# Reading a nanobody interface on a Knr4/Smi1-like protein

The target is a Knr4/Smi1-like domain-containing protein from Curtobacterium, possibly just one domain of it.

Target sequence: MTKLSQDAWPELSGLIAAAPAAQVLEGGSAADRAHLGLTERSYLGALITHTGGITVDHGWLRLLGGAGGRLPSVLDANTDSSGRCVVGFDVLGGVFALDGGSLGVGDGRVHYFAPDSLRWEGLDLTHSEFLTAMLTDAIGHLHGSLRWDGWAADVAALALDRGFSMYPPLWTAEGKDPNASDRRDAPMTEVARDHWPAGTSERSDGRG

The binder is a 112-residue nanobody, numbered sequentially rather than by an antibody scheme.

Starting sequence: EVQLVESGGGLVQAGGSLRLSCVASGILSDGYANAWYRQPPGNERDWVATIIRSATFYADSVKGRFTVSRDNAKNTLYLQMNSLEPEDTATYYCWDQRYKIWGQGTLVTVSS

Predicted structure:
């Protein structure tokens, strides 16, 4: 089973290094991976073990890793048995999750909560296929209609717990043109609402 | 070392079709992305299409007109280009994510 293949990290790290505007974040936890029942031979297990997550496409997409970094960990984002596994966020509050049965047929494929529709949509990709595709220029296809002139610089300036709140809202008829919308740097707790973990990292100032 | 060789380019009238092929000397894997890019004369290389397993992604400028596909038994990537426009004139390159390599390119010229 898990002992029949090599650790996925050397291969995955090579893909990340070859992707422009992608960055590996400090952190990682083999204990988190083990707690989630994942092996090192999966891309998700490798991300959790070896990274605090990665940013892709100037920080537009934030894929979660293990504990000890600036992003919530996969474990932080998945504290209950909800029939899904949240694996990433975009800066507009989009959410990426693996289907454990609450989003579709429970086949572990990636679903996207689209901020411009407020609905979960199946991408028909495994996690590894999704991650691999997002490390190419194909990421622009998924997000292109949500972007504005100068988006890359704006996004690169955000802290990793911040996103953009758009007005009018993206899911309204009035909010469909991002270039015409007002944008405000806002906490991910506002932008992604209930999908963003209420995690322990924001309480790191010492009170326990 | 693995090499990619494109073919199928040429001169075609606007509204015409061409099918590009990209043959790999190594094994293409469904687990990695393959892509087509193009470089118009005097311009930067632009992304055209990506395929991974059965999922396909297209630049807005070619969506609905171009189809990327892959035949793993033949280690070949294809780009079917329909309804060609003069703005599609470019050197077309294939790319493999696993080996991080480019082909040498094939020129497509679309005349009005």
């Amino acid at each position: 089973m898990t002992k029949l293949s090599q650790d996925a990290w050397p291969e995955l790290s090579g893909l990340i290094a070859a992707a422009p505007a992608a960055q590996v974040l400090e952190g990682g936890s083999a204990a988190d991976r083990a707690h989630l029942g994942l092996t090192e031979r999966s891309y998700l297990g490798a991300l959790i073990t070896h990274t605090g997550g990665i940013t892709v496409d100037h920080g537009w997409l934030r894929l979660l890793g293990g504990a000890g970094g600036r992003l919530p960990s996969v474990l932080d984002a998945n504290t209950d048995s909800s029939g899904r596994c949240v694996v990433g966020f975009d800066v507009l509050g989009g959410v990426f999750a693996l289907d454990g049965g609450s989003l579709g047929v429970g086949d572990g494929r990636v679903h996207y909560f689209a901020p411009d529709s407020l609905r979960w949509e199946g991408l028909d990709l495994t996690h590894s296929e999704f991650l691999t595709a997002m490390l190419t220029d194909a990421i622009g296809h998924l997000h292109g209609s949500l972007r504005w002139d100068g988006w890359a610089a704006d996004v690169a300036a955000l802290a990793l717990d911040r996103g953009f709140s758009m007005y009018p809202p993206l899911w309204t008829a009035e909010g469909k043109d991002p270039n015409a919308s007002d944008r405000r740097d806002a906490p991910m707790t506002e932008v992604a609402r209930d999908h963003w973990p209420a995690g322990t990292s924001e309480r790191s100032d010492g009170r326990g | 070392e693995v090499q990619l060789v494109e073919s199928g380019g040429g001169l075609v009238q606007a509204g015409g079709s061409l099918r590009l092929s990209c043959v790999a000397s190594g094994i293409l894997s469904d687990g990695y992305a393959n892509a087509w890019y193009r470089q118009p004369p005097g311009n930067e290389r632009d992304w055209v299409a990506t395929i991974i397993r059965s999922a396909t992604f297209y630049a807005d400028s070619v969506k609905g007109r171009f189809t990327v596909s892959r035949d793993n038994a033949k280690n070949t990537l294809y780009l079917q280009m329909n309804s060609l426009e003069p703005e599609d004139t470019a050197t077309y390159y294939c790319w493999d994510q696993r080996y991080k390599i480019w082909g040498q390119g094939t020129l497509v010229t679309v005349s009005s």

The site is largely helical, comprising target Glu11, Leu15 and much of the stretch from Glu129 to Ser145, with loop residues such as Leu125 and Thr136. The binder meets it with all three CDR loops and framework residues Tyr37 and Trp47.

All structures and binding outcomes here are computed predictions, not laboratory measurements. Each variant is compared with the parent sequence, the best design up to that point.

## 1. I52V

With I52V, predicted binding weakens sharply. Binder Ile52, in CDR2, lies against target Glu129. Valine is one carbon shorter and may fit this parent less snugly, but the variant has no reliable placement to inspect. We keep the starting sequence.

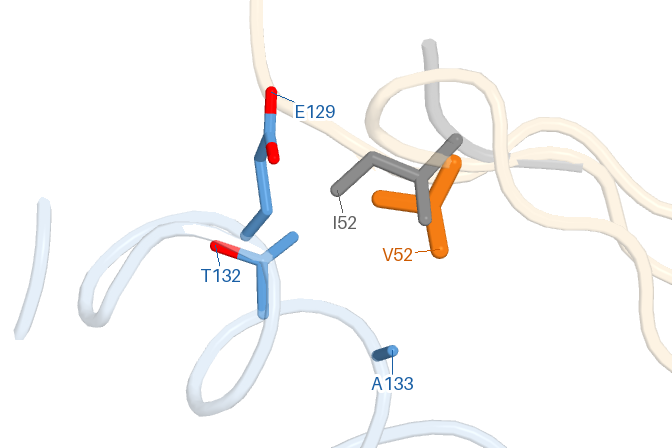
I52V overlaid on the parent, with the old side chain gray, the new one orange and target Glu129, Thr132 and Ala133 blue. Here and below, any dashes link polar atoms that lie close in one sampled model; the discussion ignores those that don't recur across predictions.

## 2. A33T

Once A33T is present, the binder's predicted hold loosens greatly. Ala33, in CDR1, only grazes target Thr136. Branched, polar threonine may crowd this spot, although its placement is uncertain. The mutation is dropped.

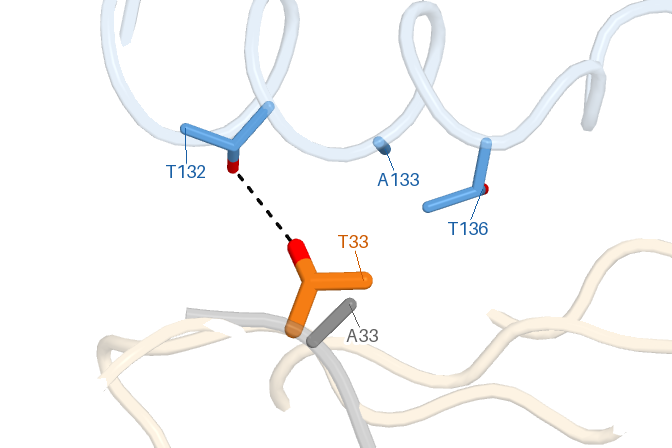
A33T with target Thr132, Ala133 and Thr136.

## 3. T50H, R53K, F57H, K100Q

The T50H, R53K, F57H, K100Q variant's modelled grip is far looser than before. In the parent, binder Thr50 touches target Ala138, Arg53 pairs with Glu129, Phe57 covers Ala133, Ala138 and His141, and Lys100 touches Ala18. Polar histidines may suit the alanine patch poorly, but without a dependable complex we cannot apportion blame. The parent stays.

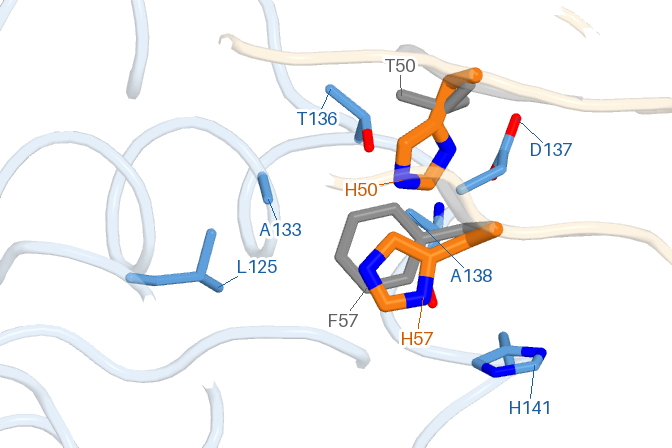
F57H and T50H overlaid on the parent, near target Ala133, Ala138 and His141.

## 4. Y32L, R53K, Y58N, Q97M

Carrying Y32L, R53K, Y58N and Q97M, the binder is predicted to bind much more weakly, with no settled orientation. Its Tyr32 normally hydrogen-bonds to target Glu11, and its Gln97, in CDR3, to the Thr132 backbone. Leucine and methionine cannot replace those bonds, which may contribute. Binder Tyr58 bonds to His141 through backbone, so that change is harder to interpret. None is kept.

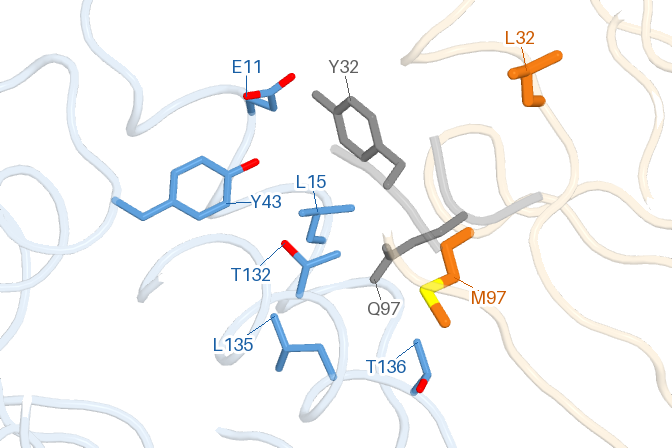
Q97M and Y32L overlaid on the parent, near target Glu11, Leu15 and Thr132.

## 5. G31L, Y32F, F57I, Y58R

With G31L, Y32F, F57I and Y58R, computed binding falls steeply. The binder gains bulk at position 31, beside target Thr132, and loses both the hydroxyl facing Glu11 and the ring over Ala138. No trustworthy arrangement emerges to separate these effects, and the parent stands.

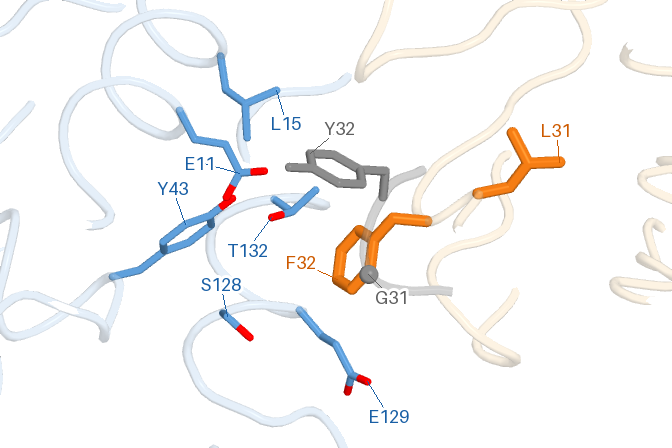
Y32F and G31L overlaid on the parent, near target Glu11, Leu15 and Thr132.

## 6. N34L

Once N34L is present, the predicted hold tightens greatly. Neither residue at this CDR1 position makes lasting contact with the target. Elsewhere, binder Ile52 gains target Ala133, Phe57 gains Leu125, and Lys63 hydrogen-bonds to the His141 backbone. Tyr32 and Arg53 lose some packing against Glu11 and Glu129, respectively, but keep their polar bonds.

Position 34 commonly points into a nanobody's core, so leucine may support the loops better than polar asparagine. This variant becomes the parent sequence.

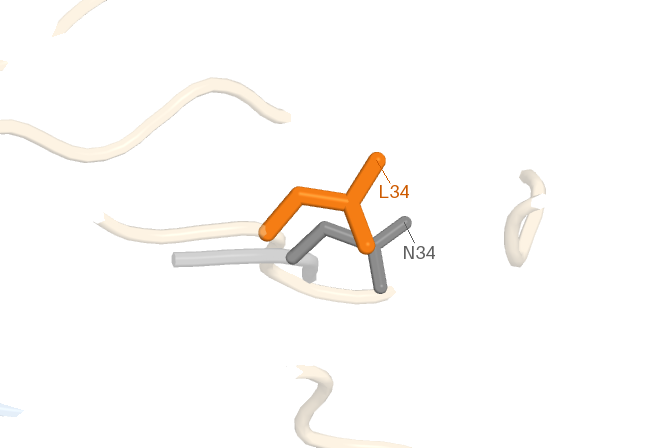
N34L, with no target residue near enough to draw.

## 7. G31S, Y32I, R53P, F57Q

The G31S, Y32I, R53P, F57Q variant's predicted grip is much looser, and its position is unresolved. The binder gives up the rings facing target Leu15 and Ala138, while proline removes the charge facing Glu129 and constrains CDR2. Any of these could matter. We retain the N34L parent.

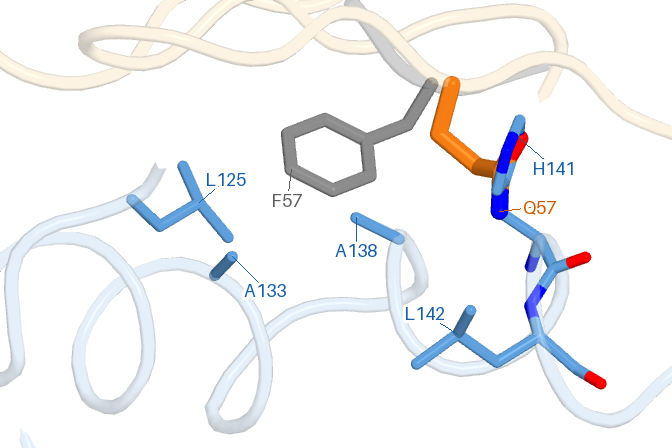
F57Q overlaid on the parent, near target Leu125, Ala133, Ala138 and His141.

## 8. S29L

The S29L binder is expected to bind far more weakly than its parent. Ser29, in CDR1, has no stable target contact, and the variant docks inconclusively, so contacts offer no explanation. The parent is unchanged.

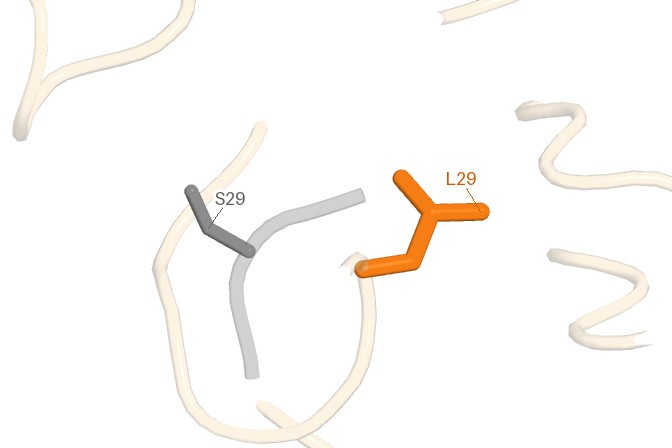
S29L overlaid on the parent, with no target residue within drawing range.

## 9. G31R

With G31R, predicted binding weakens considerably. Binder Gly31 only brushes target Thr132, whereas arginine reaches Glu11 and forms a salt bridge. Meanwhile, binder Tyr32 loses its hydrogen bond to that glutamate. The neighbors may compete in this sequence, and an attractive new pair need not improve the whole interface. The variant is set aside.

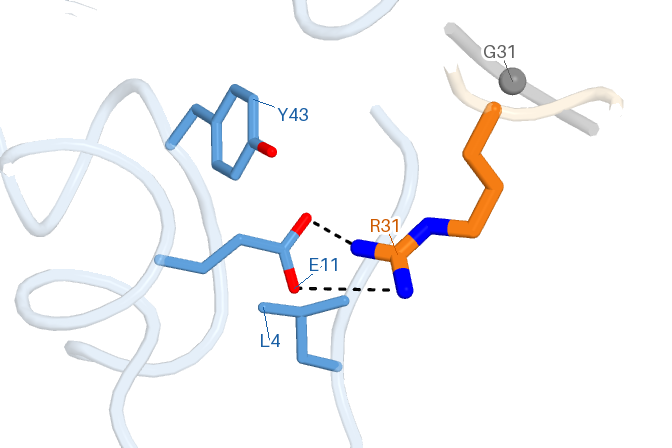
G31R with target Leu4, Glu11 and Tyr43.

## 10. S29L, G31R, I52V, R53K

Once S29L, G31R, I52V and R53K are combined, the predicted hold tightens. Binder Arg31 bridges to target Glu11, and Tyr32 now rests against Glu11 while also hydrogen-bonding to it. Val52 preserves isoleucine's contacts with Glu129, Thr132 and Ala133. Lys53 only skims Glu129, giving up the salt bridge, and Leu29 stays clear of the target.

S29L, G31R and I52V each fared badly alone, so their effects appear to depend on context. No single mutation can take the credit, and all four enter the parent sequence.

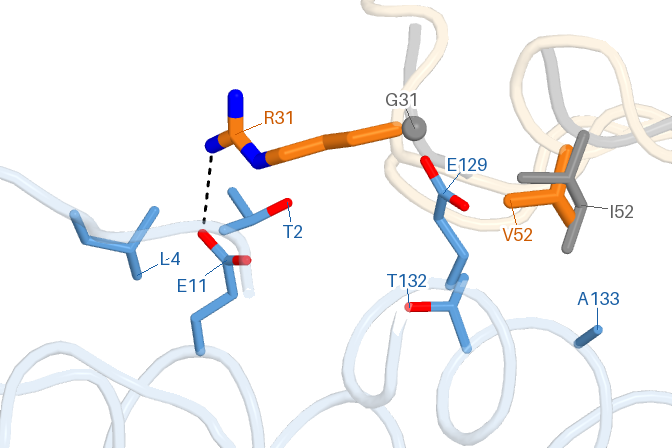
I52V and G31R with target Glu11, Glu129, Thr132 and Ala133.

## 11. F57L

The F57L variant's modelled grip is far looser than before. Binder Phe57 spans target Leu125, Ala133, Ala138 and His141. Leucine is also hydrophobic but lacks the broad, flat face that this patch probably needs. The complex becomes uncertain, and Phe57 stays.

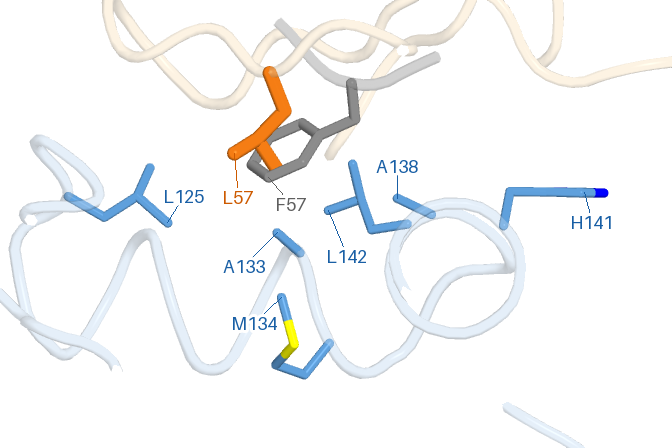
F57L with target Leu125, Ala133, Ala138 and His141.

## 12. F57I

The F57I binder is predicted to bind much more weakly than the parent, again without a credible docking. Isoleucine branches nearer the backbone than leucine and likewise has no ring to lay against target His141. Hydrophobicity alone seems insufficient, and we keep phenylalanine.

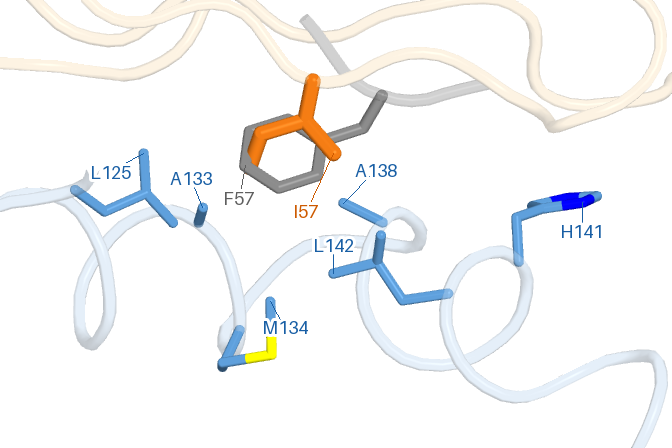
F57I with target Leu125, Ala133, Ala138 and His141.

## 13. Y32R

With Y32R, computed binding drops markedly. Binder Tyr32 lies across target Glu11 and Leu15 and hydrogen-bonds to the glutamate. Arginine could in principle pair with Glu11, but Arg31 already does, and a flexible, charged chain probably covers Leu15 less well. No clear binding mode results, so Tyr32 remains.

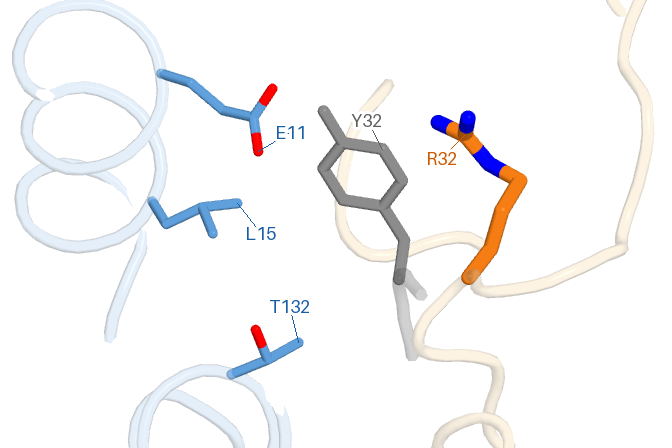
Y32R overlaid on the parent, near target Glu11, Leu15 and Thr132.

## 14. K100G

Once K100G is present, the predicted hold tightens. Binder Lys100, in CDR3, touches target Ala18, while glycine makes no persistent contact. Alanine offers lysine no charge partner, and glycine may let the loop turn more easily, though the contacts alone do not explain the gain. K100G joins the parent sequence.

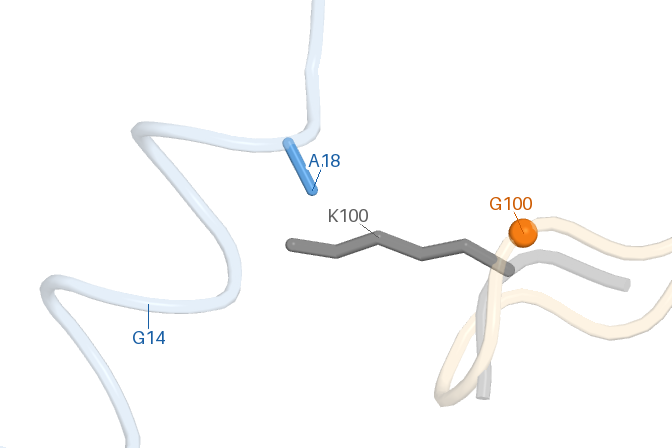
K100G with target Gly14 and Ala18.

## 15. Y32T, T50M, A55M, F57T

The Y32T, T50M, A55M, F57T variant's expected grip is much looser, with no convincing placement. Small threonines replace two of the binder's rings, while long methionines replace small residues beside target Ala138 and Leu125. Lost coverage and crowding are both plausible. None is carried forward.

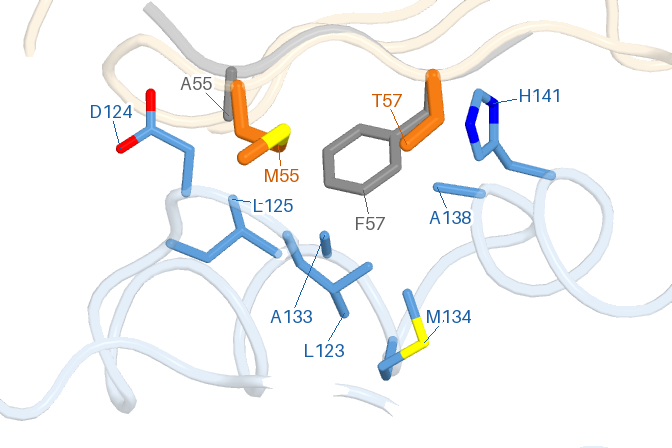
F57T and A55M overlaid on the parent, near target Leu125, Ala133, Ala138 and His141.

## 16. Y32D, A33V, K53M, F57R

Carrying Y32D, A33V, K53M and F57R, the binder is predicted to bind far more weakly, and it docks differently. Its Asp32 loses tyrosine's contacts with target Glu11 and Leu15. Val33 meets Leu123 and Asp124, and Met53 moves from Glu129 to Met134, His141 and Leu142. Binder Arg57 forms salt bridges with Asp124 and Glu129 but approaches the target's like-charged Arg109. These contacts apparently cannot replace the original fit, and the parent stays.

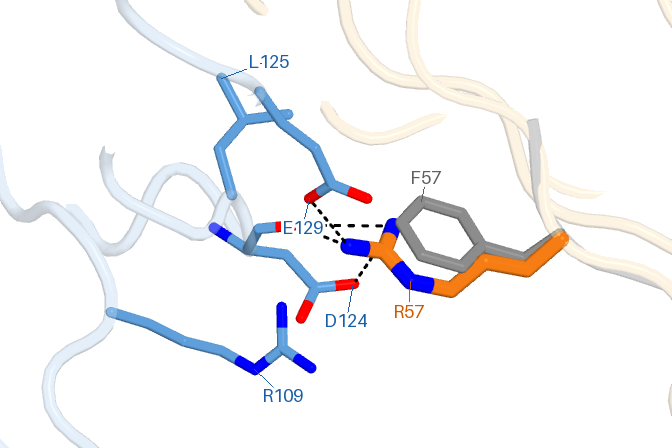
F57R with the two binders superimposed, near target Arg109, Asp124, Leu125 and Glu129.

## 17. F57K

With F57K, predicted binding weakens sharply, and the binder cannot be placed with assurance. Lysine brings a charge and a narrow chain to the largely nonpolar patch around target Ala133 and Ala138, which probably suits neither. The mutation is discarded.

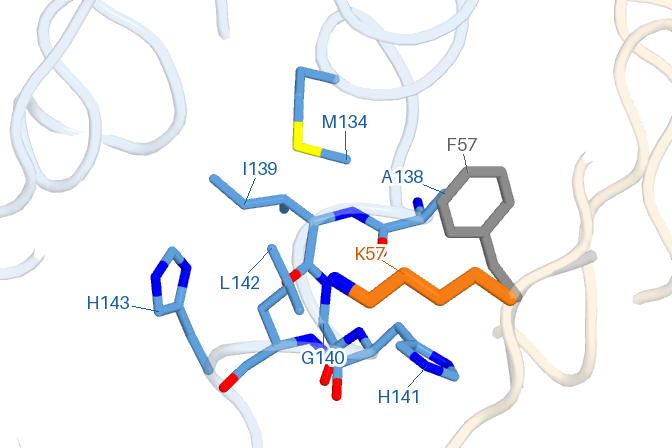
F57K overlaid on the parent, near target Met134, Ala138 and His141.

## What the predictions favor

The best design is variant 14, carrying S29L, G31R, N34L, I52V, R53K and K100G. Its interface is modelled with confidence, and its predicted binding is far better than the starting design's.

Final sequence: EVQLVESGGGLVQAGGSLRLSCVASGILLDRYALAWYRQPPGNERDWVATIVKSATFYADSVKGRFTVSRDNAKNTLYLQMNSLEPEDTATYYCWDQRYGIWGQGTLVTVSS

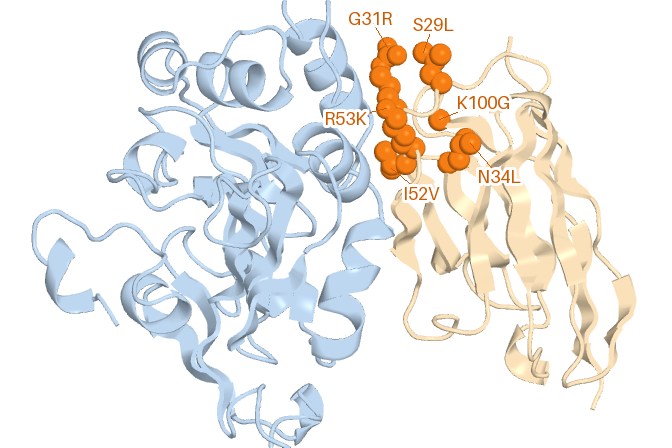
The final complex, with the target pale blue, the binder pale orange and side chains that differ from the start as orange spheres.

The predictions favor aromatic coverage at two patches: binder Phe57 over target Leu125, Ala133, Ala138 and His141, and binder Tyr32 over Glu11 and Leu15. The evidence is strongest at 57, where leucine, isoleucine and lysine each fare badly alone.

Around these, binder Trp47 and Thr50 meet target Ala138, Val52 meets Ala133, and Trp95 meets Thr136. Hydrogen bonds link binder Tyr37 to Asp137, Gln97 to the Thr132 backbone, Tyr58 and Lys63 to His141, and Asp60 to the Ser145 backbone. Apart from position 52, these are not tested individually.

The models also prefer hydrophobic Leu34 and flexible Gly100, neither in steady contact with the target. Leu29, Arg31, Val52 and Lys53 are supported only as a set. They argue against enlarging Ala33, removing the rings at 32 and 57, or adding a salt bridge without checking its neighbors.